This post follows a small designed protein, an 86-residue binder of four helices, as its side chains are swapped against a tail fiber assembly protein from Serratia. Everything said here about structures and effects is a likely but unverified prediction from a structural model, not a measurement.

Target, tail fiber assembly protein: MRGADSQGLPCWVDIPPPSKAQAVEAAKIDKSQRLALATKKIAPLQDAQELGIVSADEQAQLLAWKRYRVLINRIDAEVAPNIDWPPVPEA

Starting design: SKEEEAVLLIRKYWGEKGVKLLEEIKSDYSKKEKEKMLKRAEKRAKELEKKAKKAKKTSKEEYNYIKFYLKMVKSLAFALKVILSQ

Modelled complex:
Amino acid sequence: MRGADSQGLPCWVDIPPPSKAQAVEAAKIDKSQRLALATKKIAPLQDAQELGIVSADEQAQLLAWKRYRVLINRIDAEVAPNIDWPPVPEA
Amino acid sequence: SKEEEAVLLIRKYWGEKGVKLLEEIKSDYSKKEKEKMLKRAEKRAKELEKKAKKAKKTSKEEYNYIKFYLKMVKSLAFALKVILSQ
Repeated sequence: MRGADSQGLPCWVDIPPPSKAQAVEAAKIDKSQRLALATKKIAPLQDAQELGIVSADEQAQLLAWKRYRVLINRIDAEVAPNIDWPPVPEA
Repeated sequence: SKEEEAVLLIRKYWGEKGVKLLEEIKSDYSKKEKEKMLKRAEKRAKELEKKAKKAKKTSKEEYNYIKFYLKMVKSLAFALKVILSQ
């Protein structure tokens, strides 16, 4: 619904607090996106390790992304928004 | 693209109803109205950031709730910035 304020502007930009259902749905999407990212990062690093050409830095990255993927997979979206998302590996 | 990213974020936090609302904002409101919407969203985000800092010290559950609310508000602000940049 479009209301107007004293300047003729719409009043509906009062962003309501989130519902539990919104939080759970967003968490399911977030979890899926984080898992997909981890898998994308892991694939070439795993290939390098299997071929015996992984660098020390690449091996450290591989371990960090695998640990991240394990932690993300254990998250229960149904407890959203009370979720402690592990930090995305950066190194 | 930023347009695709904005739609994906809105769908994530606001659902399909949010996507439809975003299209109405894009087509039915003036530039000045959109700018006011953006300023209101940015102000709300700043307020929530302050509340989050306070909650972090006292209640992890409240902190996580406010952080989620903040993500919703920031997704709207981002989408409005994209619309206004066109």

In the modelled complex, the binder's helices 1 and 4 carry much of the contact. On helix 1, K12 forms a salt bridge with the target's D30, and Y13 and W14 lie against target A26 and I15. On helix 4, F68 and Y69 cover the target's proline-rich stretch, P16 to P18, and the start of its helix at Q22 and A23. Helices 2 and 3 frame target W12 and V13, with L21 and I25 on one side and M37 and R40 on the other. Each step below starts from the working design, the best one so far.

**Step 1: K12E, Y29L, K36E and N64Q**

What happens when two lysines turn acidic and two polar contacts change? K12 pairs with target D30 and hydrogen-bonds to Q33. Y29, in a loop, touches R2 and P10; K36 lies on L9; N64 hydrogen-bonds to N82 and D84.

Prediction: the modelled interface deteriorates sharply, and the working design stays as it is. The model finds no reliable placement for the variant, so no new contacts can be read. One likely contributor is E12, whose negative charge would face the target's D30.

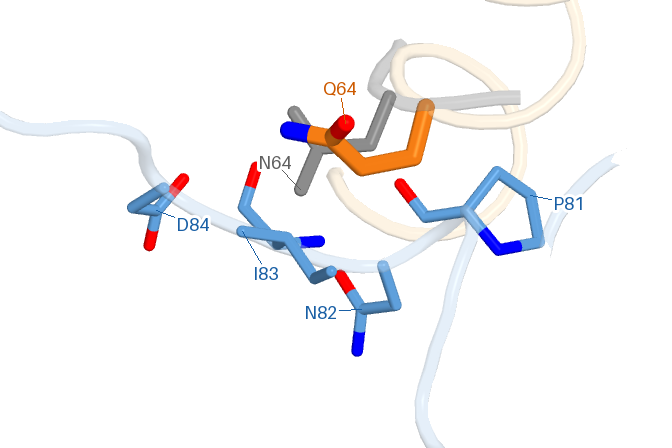
Close-up of N64Q laid onto the earlier design's pose, old side chain gray, new one orange, and target P81, N82, I83 and D84 in blue. These views use one predicted model apiece and draw its polar contacts as dashes; the discussion ignores those that don't recur across predictions.

**Step 2: L21I, R40K, K71Q and L76E**

Can four swaps spread over helices 2, 3 and 4 be absorbed? L21 packs against target W12, R40 pairs with D5 and rests on V13, K71 makes only marginal contact with D30, and L76 covers I15.

Prediction: computed binding goes down, and the swaps are dropped. I21 and K40 keep their predecessors' contacts, while Q71 has none that lasts. E76 leaves I15 for W12 and V13, perhaps a poor exchange, since it sets a charged side chain against greasy ones. The swaps came together, so the blame can't be assigned.

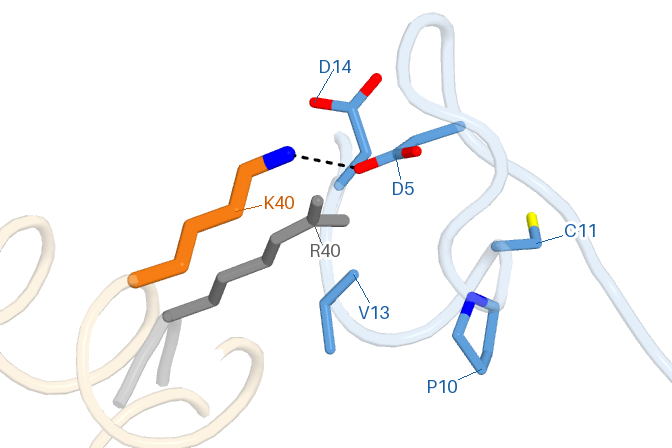
Close-up of R40K with target D5, P10, C11, V13 and D14.

**Step 3: K12R, Y29A and E33R**

Does arginine serve as well as lysine at position 12, while Y29 shrinks and E33 changes charge? K12 holds target D30 and Q33, Y29 touches R2 and P10, and E33 only brushes L9.

Prediction: affinity is expected to hold about level, so the working design is kept. R12 preserves the salt bridge with D30 and the hydrogen bond to Q33, as its positive charge would allow. A29 loses nearly all of the tyrosine's contact, while R33 gains a salt bridge with target D5. Gains and losses may offset each other.

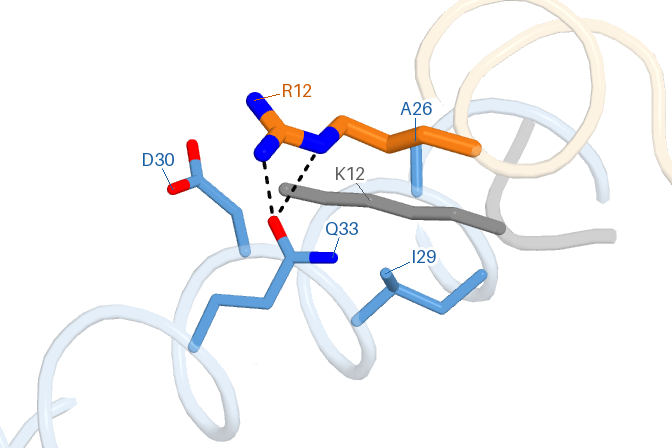
Close-up of K12R with target A26, I29, D30 and Q33.

**Step 4: E33W, Y69V and M72E**

How much does helix 4 depend on its tyrosine and methionine? Y69 hydrogen-bonds to the backbone of target I15 and covers I15 through P18. M72 sits on P18, and E33 grazes L9.

Prediction: the effect is strongly negative, and the working design is unchanged. The model offers no dependable pose. V69 is smaller and cannot make the tyrosine's side-chain hydrogen bond, and E72 would bring charge to a proline, so either might contribute.

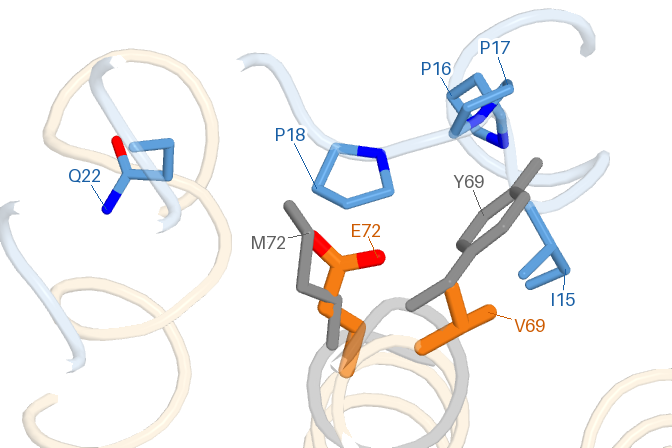
Close-up of Y69V and M72E with target I15, P16, P17, P18 and Q22.

**Step 5: K60Y, N64I and Y69R**

What if helix 4 trades a charge, an amide and an aromatic ring all at once? K60 forms a salt bridge with target D84, N64 hydrogen-bonds to N82 and D84, and Y69 spans I15 to P18.

Prediction: predicted affinity falls steeply, and none of the swaps is carried forward. Again the binder has no trustworthy position on the target. Y60 and I64 both lack the charge or polarity their predecessors used near D84, which probably doesn't help, but the step cannot separate them from Y69R.

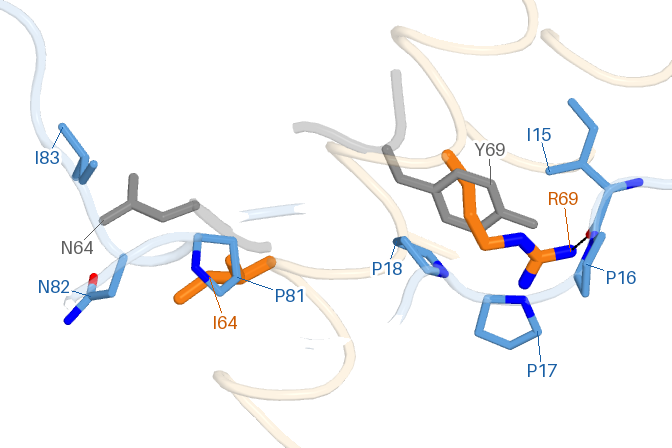
Close-up of Y69R and N64I with target I15, P16, P17, P18, P81, N82 and I83.

**Step 6: R44K**

Does a single exchange of one positive side chain for another matter? On helix 3, R44 hydrogen-bonds to the backbone of target I15.

Prediction: the modelled interface improves, and R44K joins the working design. K44 now packs against I15 instead of hydrogen-bonding to it, and M37 loses its contact with V13. These contacts alone don't account for the gain.

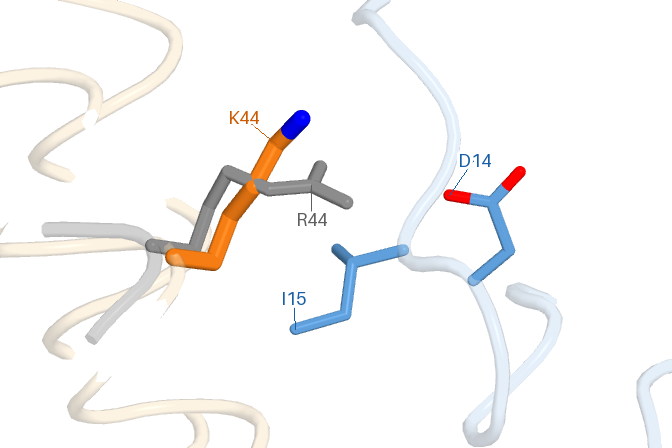
Close-up of R44K with target D14 and I15.

**Step 7: I25L, R40H and Y65R**

Can the binder take a reshaped greasy contact, a histidine and a new arginine together? I25 lies on target W12, R40 makes light contact with V13 and I15, and Y65 packs against P18 and P81.

Prediction: the combination is expected to hurt, and it is set aside. L25 still covers W12, and H40 sits on V13. R65 keeps P81 but loses P18, and K44 also lets go of I15. Losing an aromatic ring beside the prolines is a plausible cause, though not an isolated one.

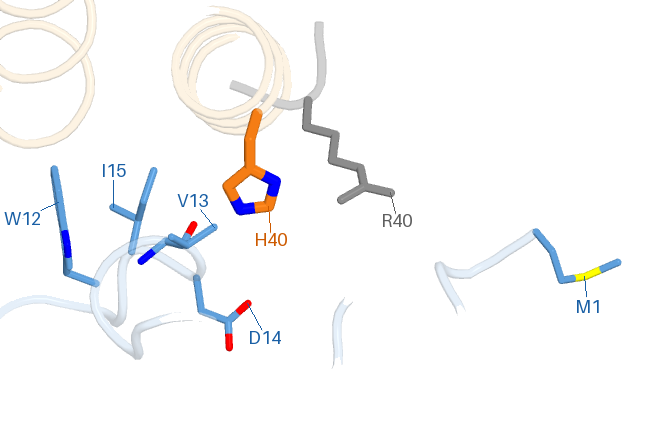
Close-up of R40H with target M1, W12, V13, D14 and I15.

**Step 8: K12W**

Would a large aromatic side chain do better than lysine at position 12? K12 packs on target A26, I29 and D30, with a salt bridge to D30 and a hydrogen bond to Q33.

Prediction: computed binding drops, and K12 stays. W12 on the binder covers A26, I29, D30 and Q33 and hydrogen-bonds to the backbone of A26, so contact is plentiful. What it lacks is a positive charge for D30, the likeliest reason for the loss.

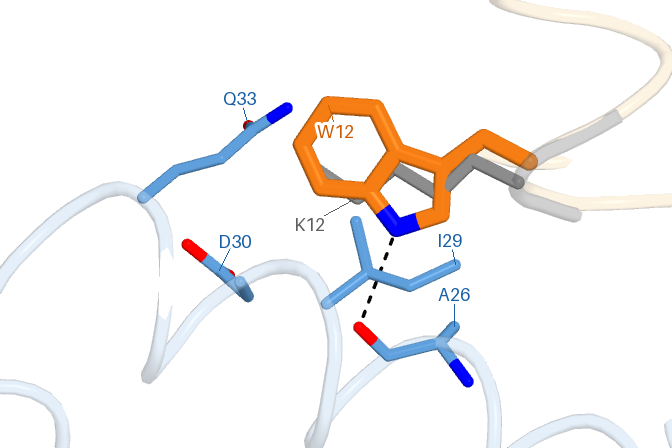
Close-up of K12W with target A26, I29, D30 and Q33.

**Step 9: K12L**

And a plain greasy side chain at the same place? The lysine's contacts are those of the previous step.

Prediction: predicted affinity falls here too, and the working design keeps K12. L12 touches A26 and I29 but has neither the salt bridge with D30 nor the hydrogen bond to Q33. Like the tryptophan, it is uncharged, which fits the idea that D30 favors a positive partner.

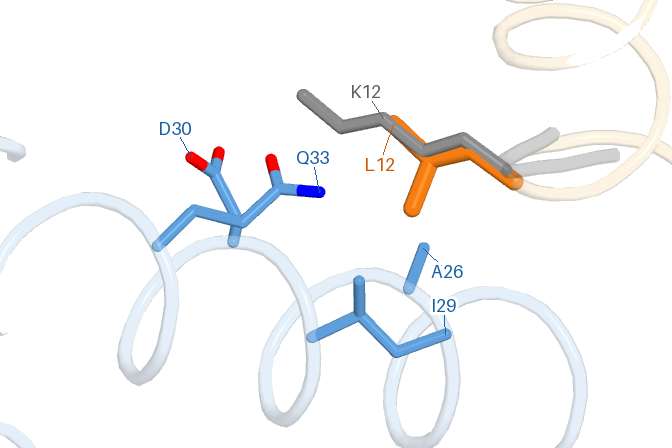
Close-up of K12L with target A26, I29, D30 and Q33.

**Step 10: L21Y**

Can helix 2 accept a ring where it has a leucine? L21 packs against target L9 and W12.

Prediction: the modelled interface is essentially unchanged, and L21 is retained. Y21 stays on L9 but gives up W12. Perhaps its larger, still partly greasy side chain makes up for that contact.

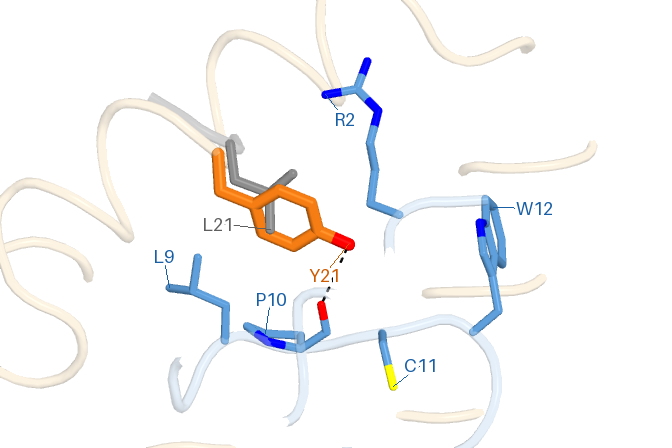
Close-up of L21Y with target R2, L9, P10, C11 and W12.

**Step 11: R40E, Y65T and Y69W**

What do a charge reversal, a smaller side chain and a bigger ring do together? R40 lightly touches target V13 and I15, Y65 packs on P18 and P81, and Y69 covers P16 to P18 while hydrogen-bonding to the backbone of I15.

Prediction: the effect is heavily negative, and all three swaps are discarded. W69 keeps the prolines and hydrogen-bonds to the backbones of I15 and P16, so its own contacts look sound. T65 is too small to keep P81, and F68 loses P81 as well, which may be part of the trouble.

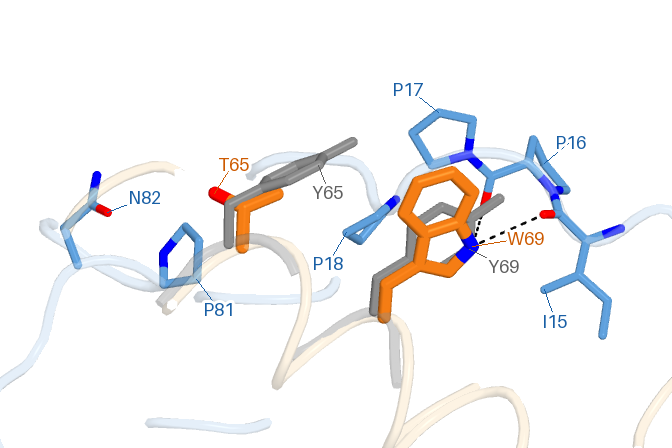
Close-up of Y69W and Y65T with target I15, P16, P17, P18, P81 and N82.

**Step 12: K54E**

Does a charge reversal away from the interface register? K54, on helix 3, has no steady contact with the target.

Prediction: binding is expected to stay about where it was, and K54 remains. E54 touches nothing on the target either, in keeping with a position outside the interface.

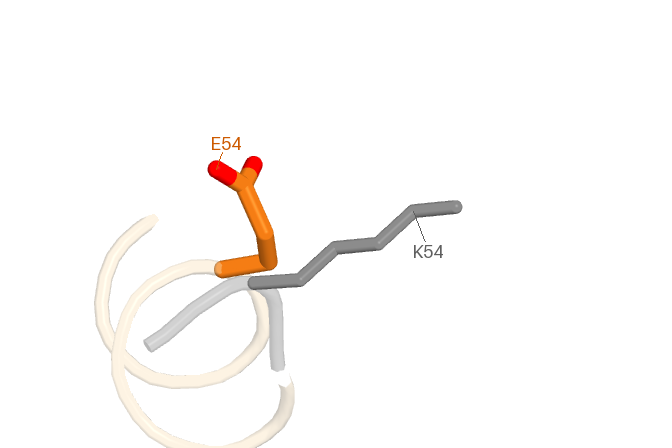
Close-up of K54E, where no target residue is close enough to be drawn.

**Step 13: L8W, R40H, A41F and N64M**

What if several positions become larger or greasier at once? L8 has no steady target contact, R40 and A41 only skim the target around I15, and N64 hydrogen-bonds to N82 and D84.

Prediction: the modelled interface improves, and all four swaps enter the working design. W8 reaches target I29 and Q33, H40 packs on L9 and V13 and hydrogen-bonds to V13's backbone, and F41 covers W12, V13 and I15. M64 gives up its hydrogen bonds but packs on N82 and I83. Added greasy surface is the likely common thread, though no one swap can claim the gain.

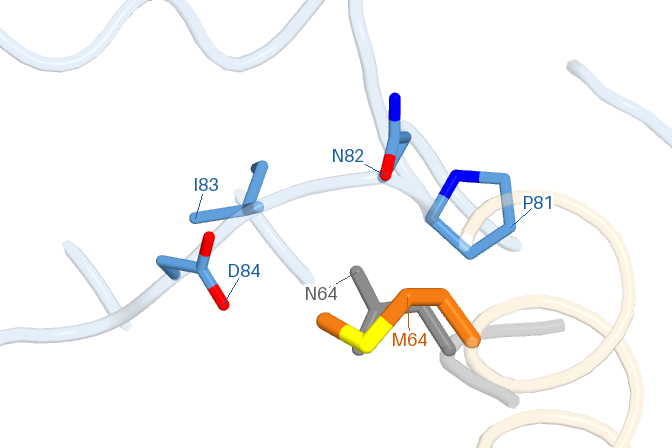
Close-up of N64M with target P81, N82, I83 and D84.

**Step 14: K44H, E61Q and M72L**

Can three modest swaps refine the fit? K44 now has no steady target contact, E61 just reaches N82, and M72 packs on P18 and Q22.

Prediction: predicted affinity rises, and the three swaps are carried forward. H44 packs on target I15, Q61 settles on N82, and L72 keeps P18 but not Q22. Removing the negative charge at 61 may suit polar N82, but the shares are unknown.

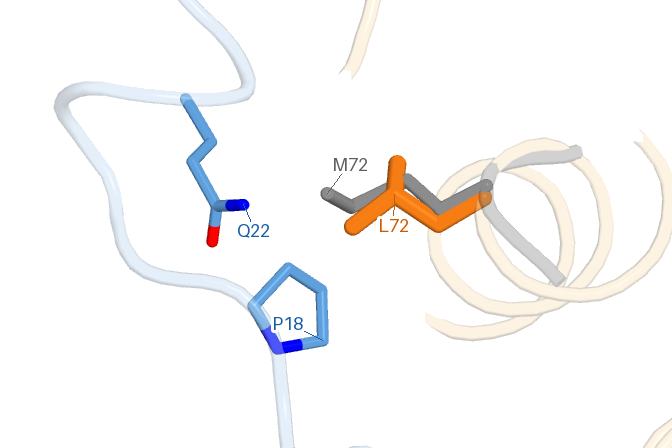
Close-up of M72L with target P18 and Q22.

**Step 15: K12R, K60D, M64L and F68Y**

Do near relatives work at 12, 64 and 68 while 60 reverses its charge? K12 and K60 pair with target D30 and D84, M64 packs on N82 and I83, and F68 fills a patch formed by P18, Q22, A23, A26 and P81.

Prediction: computed binding goes down by a wide margin, and the working design stands. R12 keeps D30 but comes near the target's R34, another positive charge. L64 matches the methionine's contacts, and Y68 keeps most of the phenylalanine's. D60 loses its salt bridge, as expected with like charge facing D84, and is one plausible culprit among four.

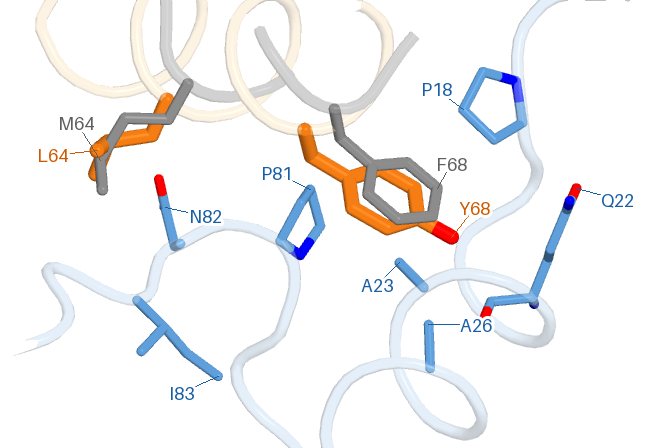
Close-up of F68Y and M64L with target P18, Q22, A23, A26, P81, N82 and I83.

**Step 16: L21Q**

What if the side chain at 21 turns polar? L21 rests against target W12.

Prediction: the swap is expected to hurt, and L21 stays. Q21 has no steady target contact, and Y29 loses its hydrogen bond to W12. A polar amide is probably a poor match for the tryptophan's greasy surface.

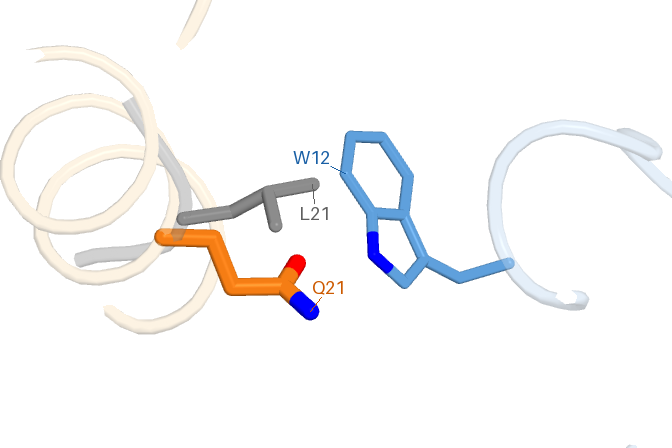
Close-up of L21Q with target W12.

**Step 17: K12R, D28Q, Y29P and L72A**

Can the loop and the edges of the interface be trimmed together? K12 pairs with target D30, Y29 touches R2 and P10 and hydrogen-bonds to W12, and L72 packs on P18. D28 has no steady contact.

Prediction: the modelled interface deteriorates badly, and nothing is kept. No confident arrangement emerges. P29 and A72 both remove side-chain surface, which may matter, but the cause stays open.

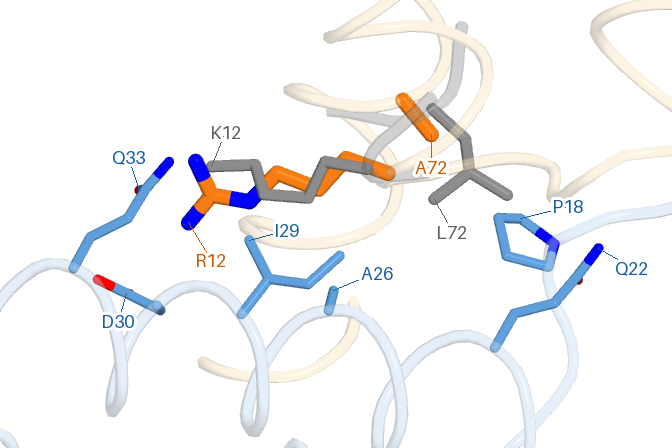
Close-up of K12R and L72A with target P18, Q22, A26, I29, D30 and Q33.

**Step 18: F41A, M64E, F68M and L72M**

How does the binder fare with both phenylalanines gone? F41 covers target W12, V13 and I15; F68 fills the patch from P18 to A26, plus P81; M64 sits on N82 and I83; L72 lies on P18.

Prediction: the effect is severely negative, and the working design is untouched. The model cannot place this variant with confidence. Losing two aromatic rings and adding a negative charge near D84 are reasonable suspects, not proven ones.

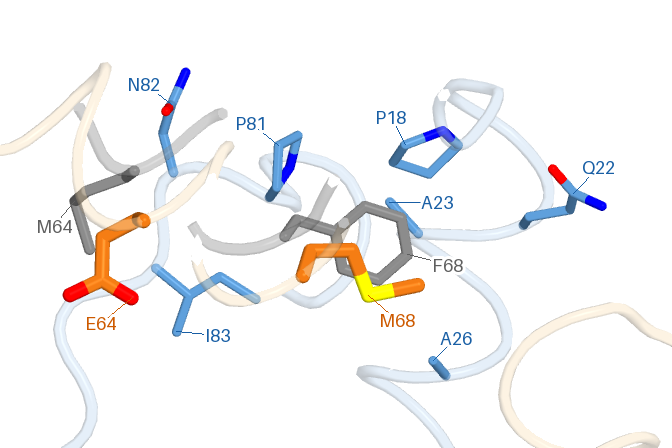
Close-up of F68M and M64E with target P18, Q22, A23, A26, P81, N82 and I83.

**Step 19: M64R, Y65R and F68L**

Can charge replace greasy contact along helix 4? M64 packs on target N82 and I83, Y65 on P18 and P81 with a hydrogen bond to P18's backbone, and F68 on its patch around A23.

Prediction: predicted affinity falls far, and the swaps are rejected. R64 does gain a salt bridge with D84, yet R65 has only faint contact, and L68 keeps just P18 and A23. The smaller, ringless side chain at 68 may cost more than the new charge pair returns.

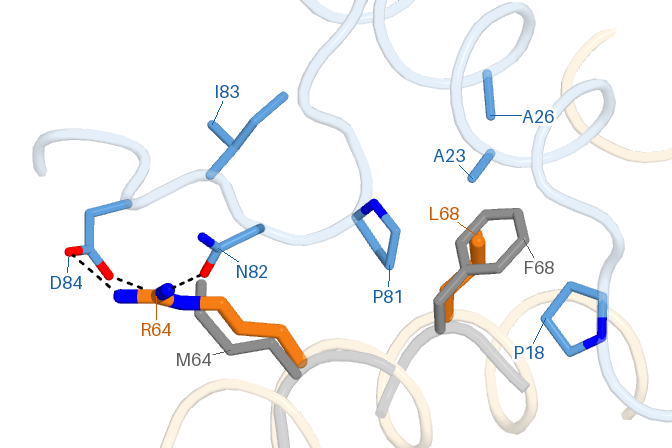
Close-up of F68L and M64R with target P18, A23, A26, P81, N82, I83 and D84.

**What this target wants from a binder**

The best design overall is the one reached at step 14, predicted to be far better than the start.

Final design: SKEEEAVWLIRKYWGEKGVKLLEEIKSDYSKKEKEKMLKHFEKHAKELEKKAKKAKKTSKQEYMYIKFYLKLVKSLAFALKVILSQ

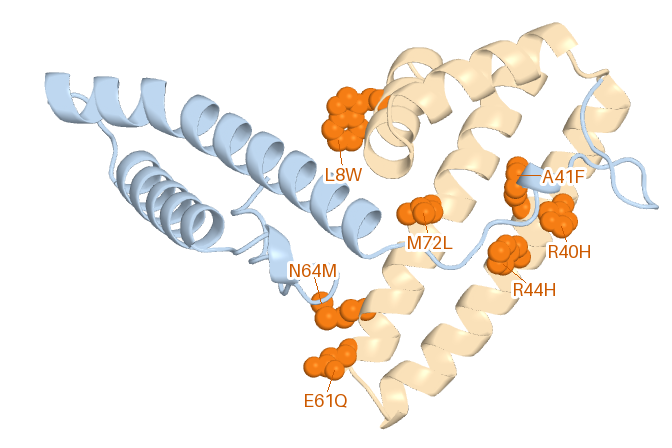
The whole final complex, target pale blue and binder pale orange, with the side chains that differ from the start as orange spheres.

The predictions favor a positive side chain at binder position 12, facing target D30. This is the best-supported lesson: tryptophan and leucine each lose when tried alone. Lysine is the safe choice, while arginine holds level in one combination and appears in two that fail.

Around target W12, position 21 favors a greasy or aromatic side chain: tyrosine is tolerated, and glutamine alone hurts. Phenylalanine at 41 and tryptophan at 8 arrive in a winning group, so they are promising rather than proven. Position 44 improves from arginine to lysine on its own, and histidine there belongs to a later gain.

Along helix 4, the predictions favor keeping Y65, F68 and Y69 against the prolines and the A23 to A26 patch. Every replacement tried there sits in a losing combination, so the warning is consistent but not isolated. Greasy M64 and L72 are in the final design, and K60 offers a positive partner for D84. What to avoid, with the same caution, is negative charge at 12 or 60, and charge or lost bulk where helix 4 meets the prolines.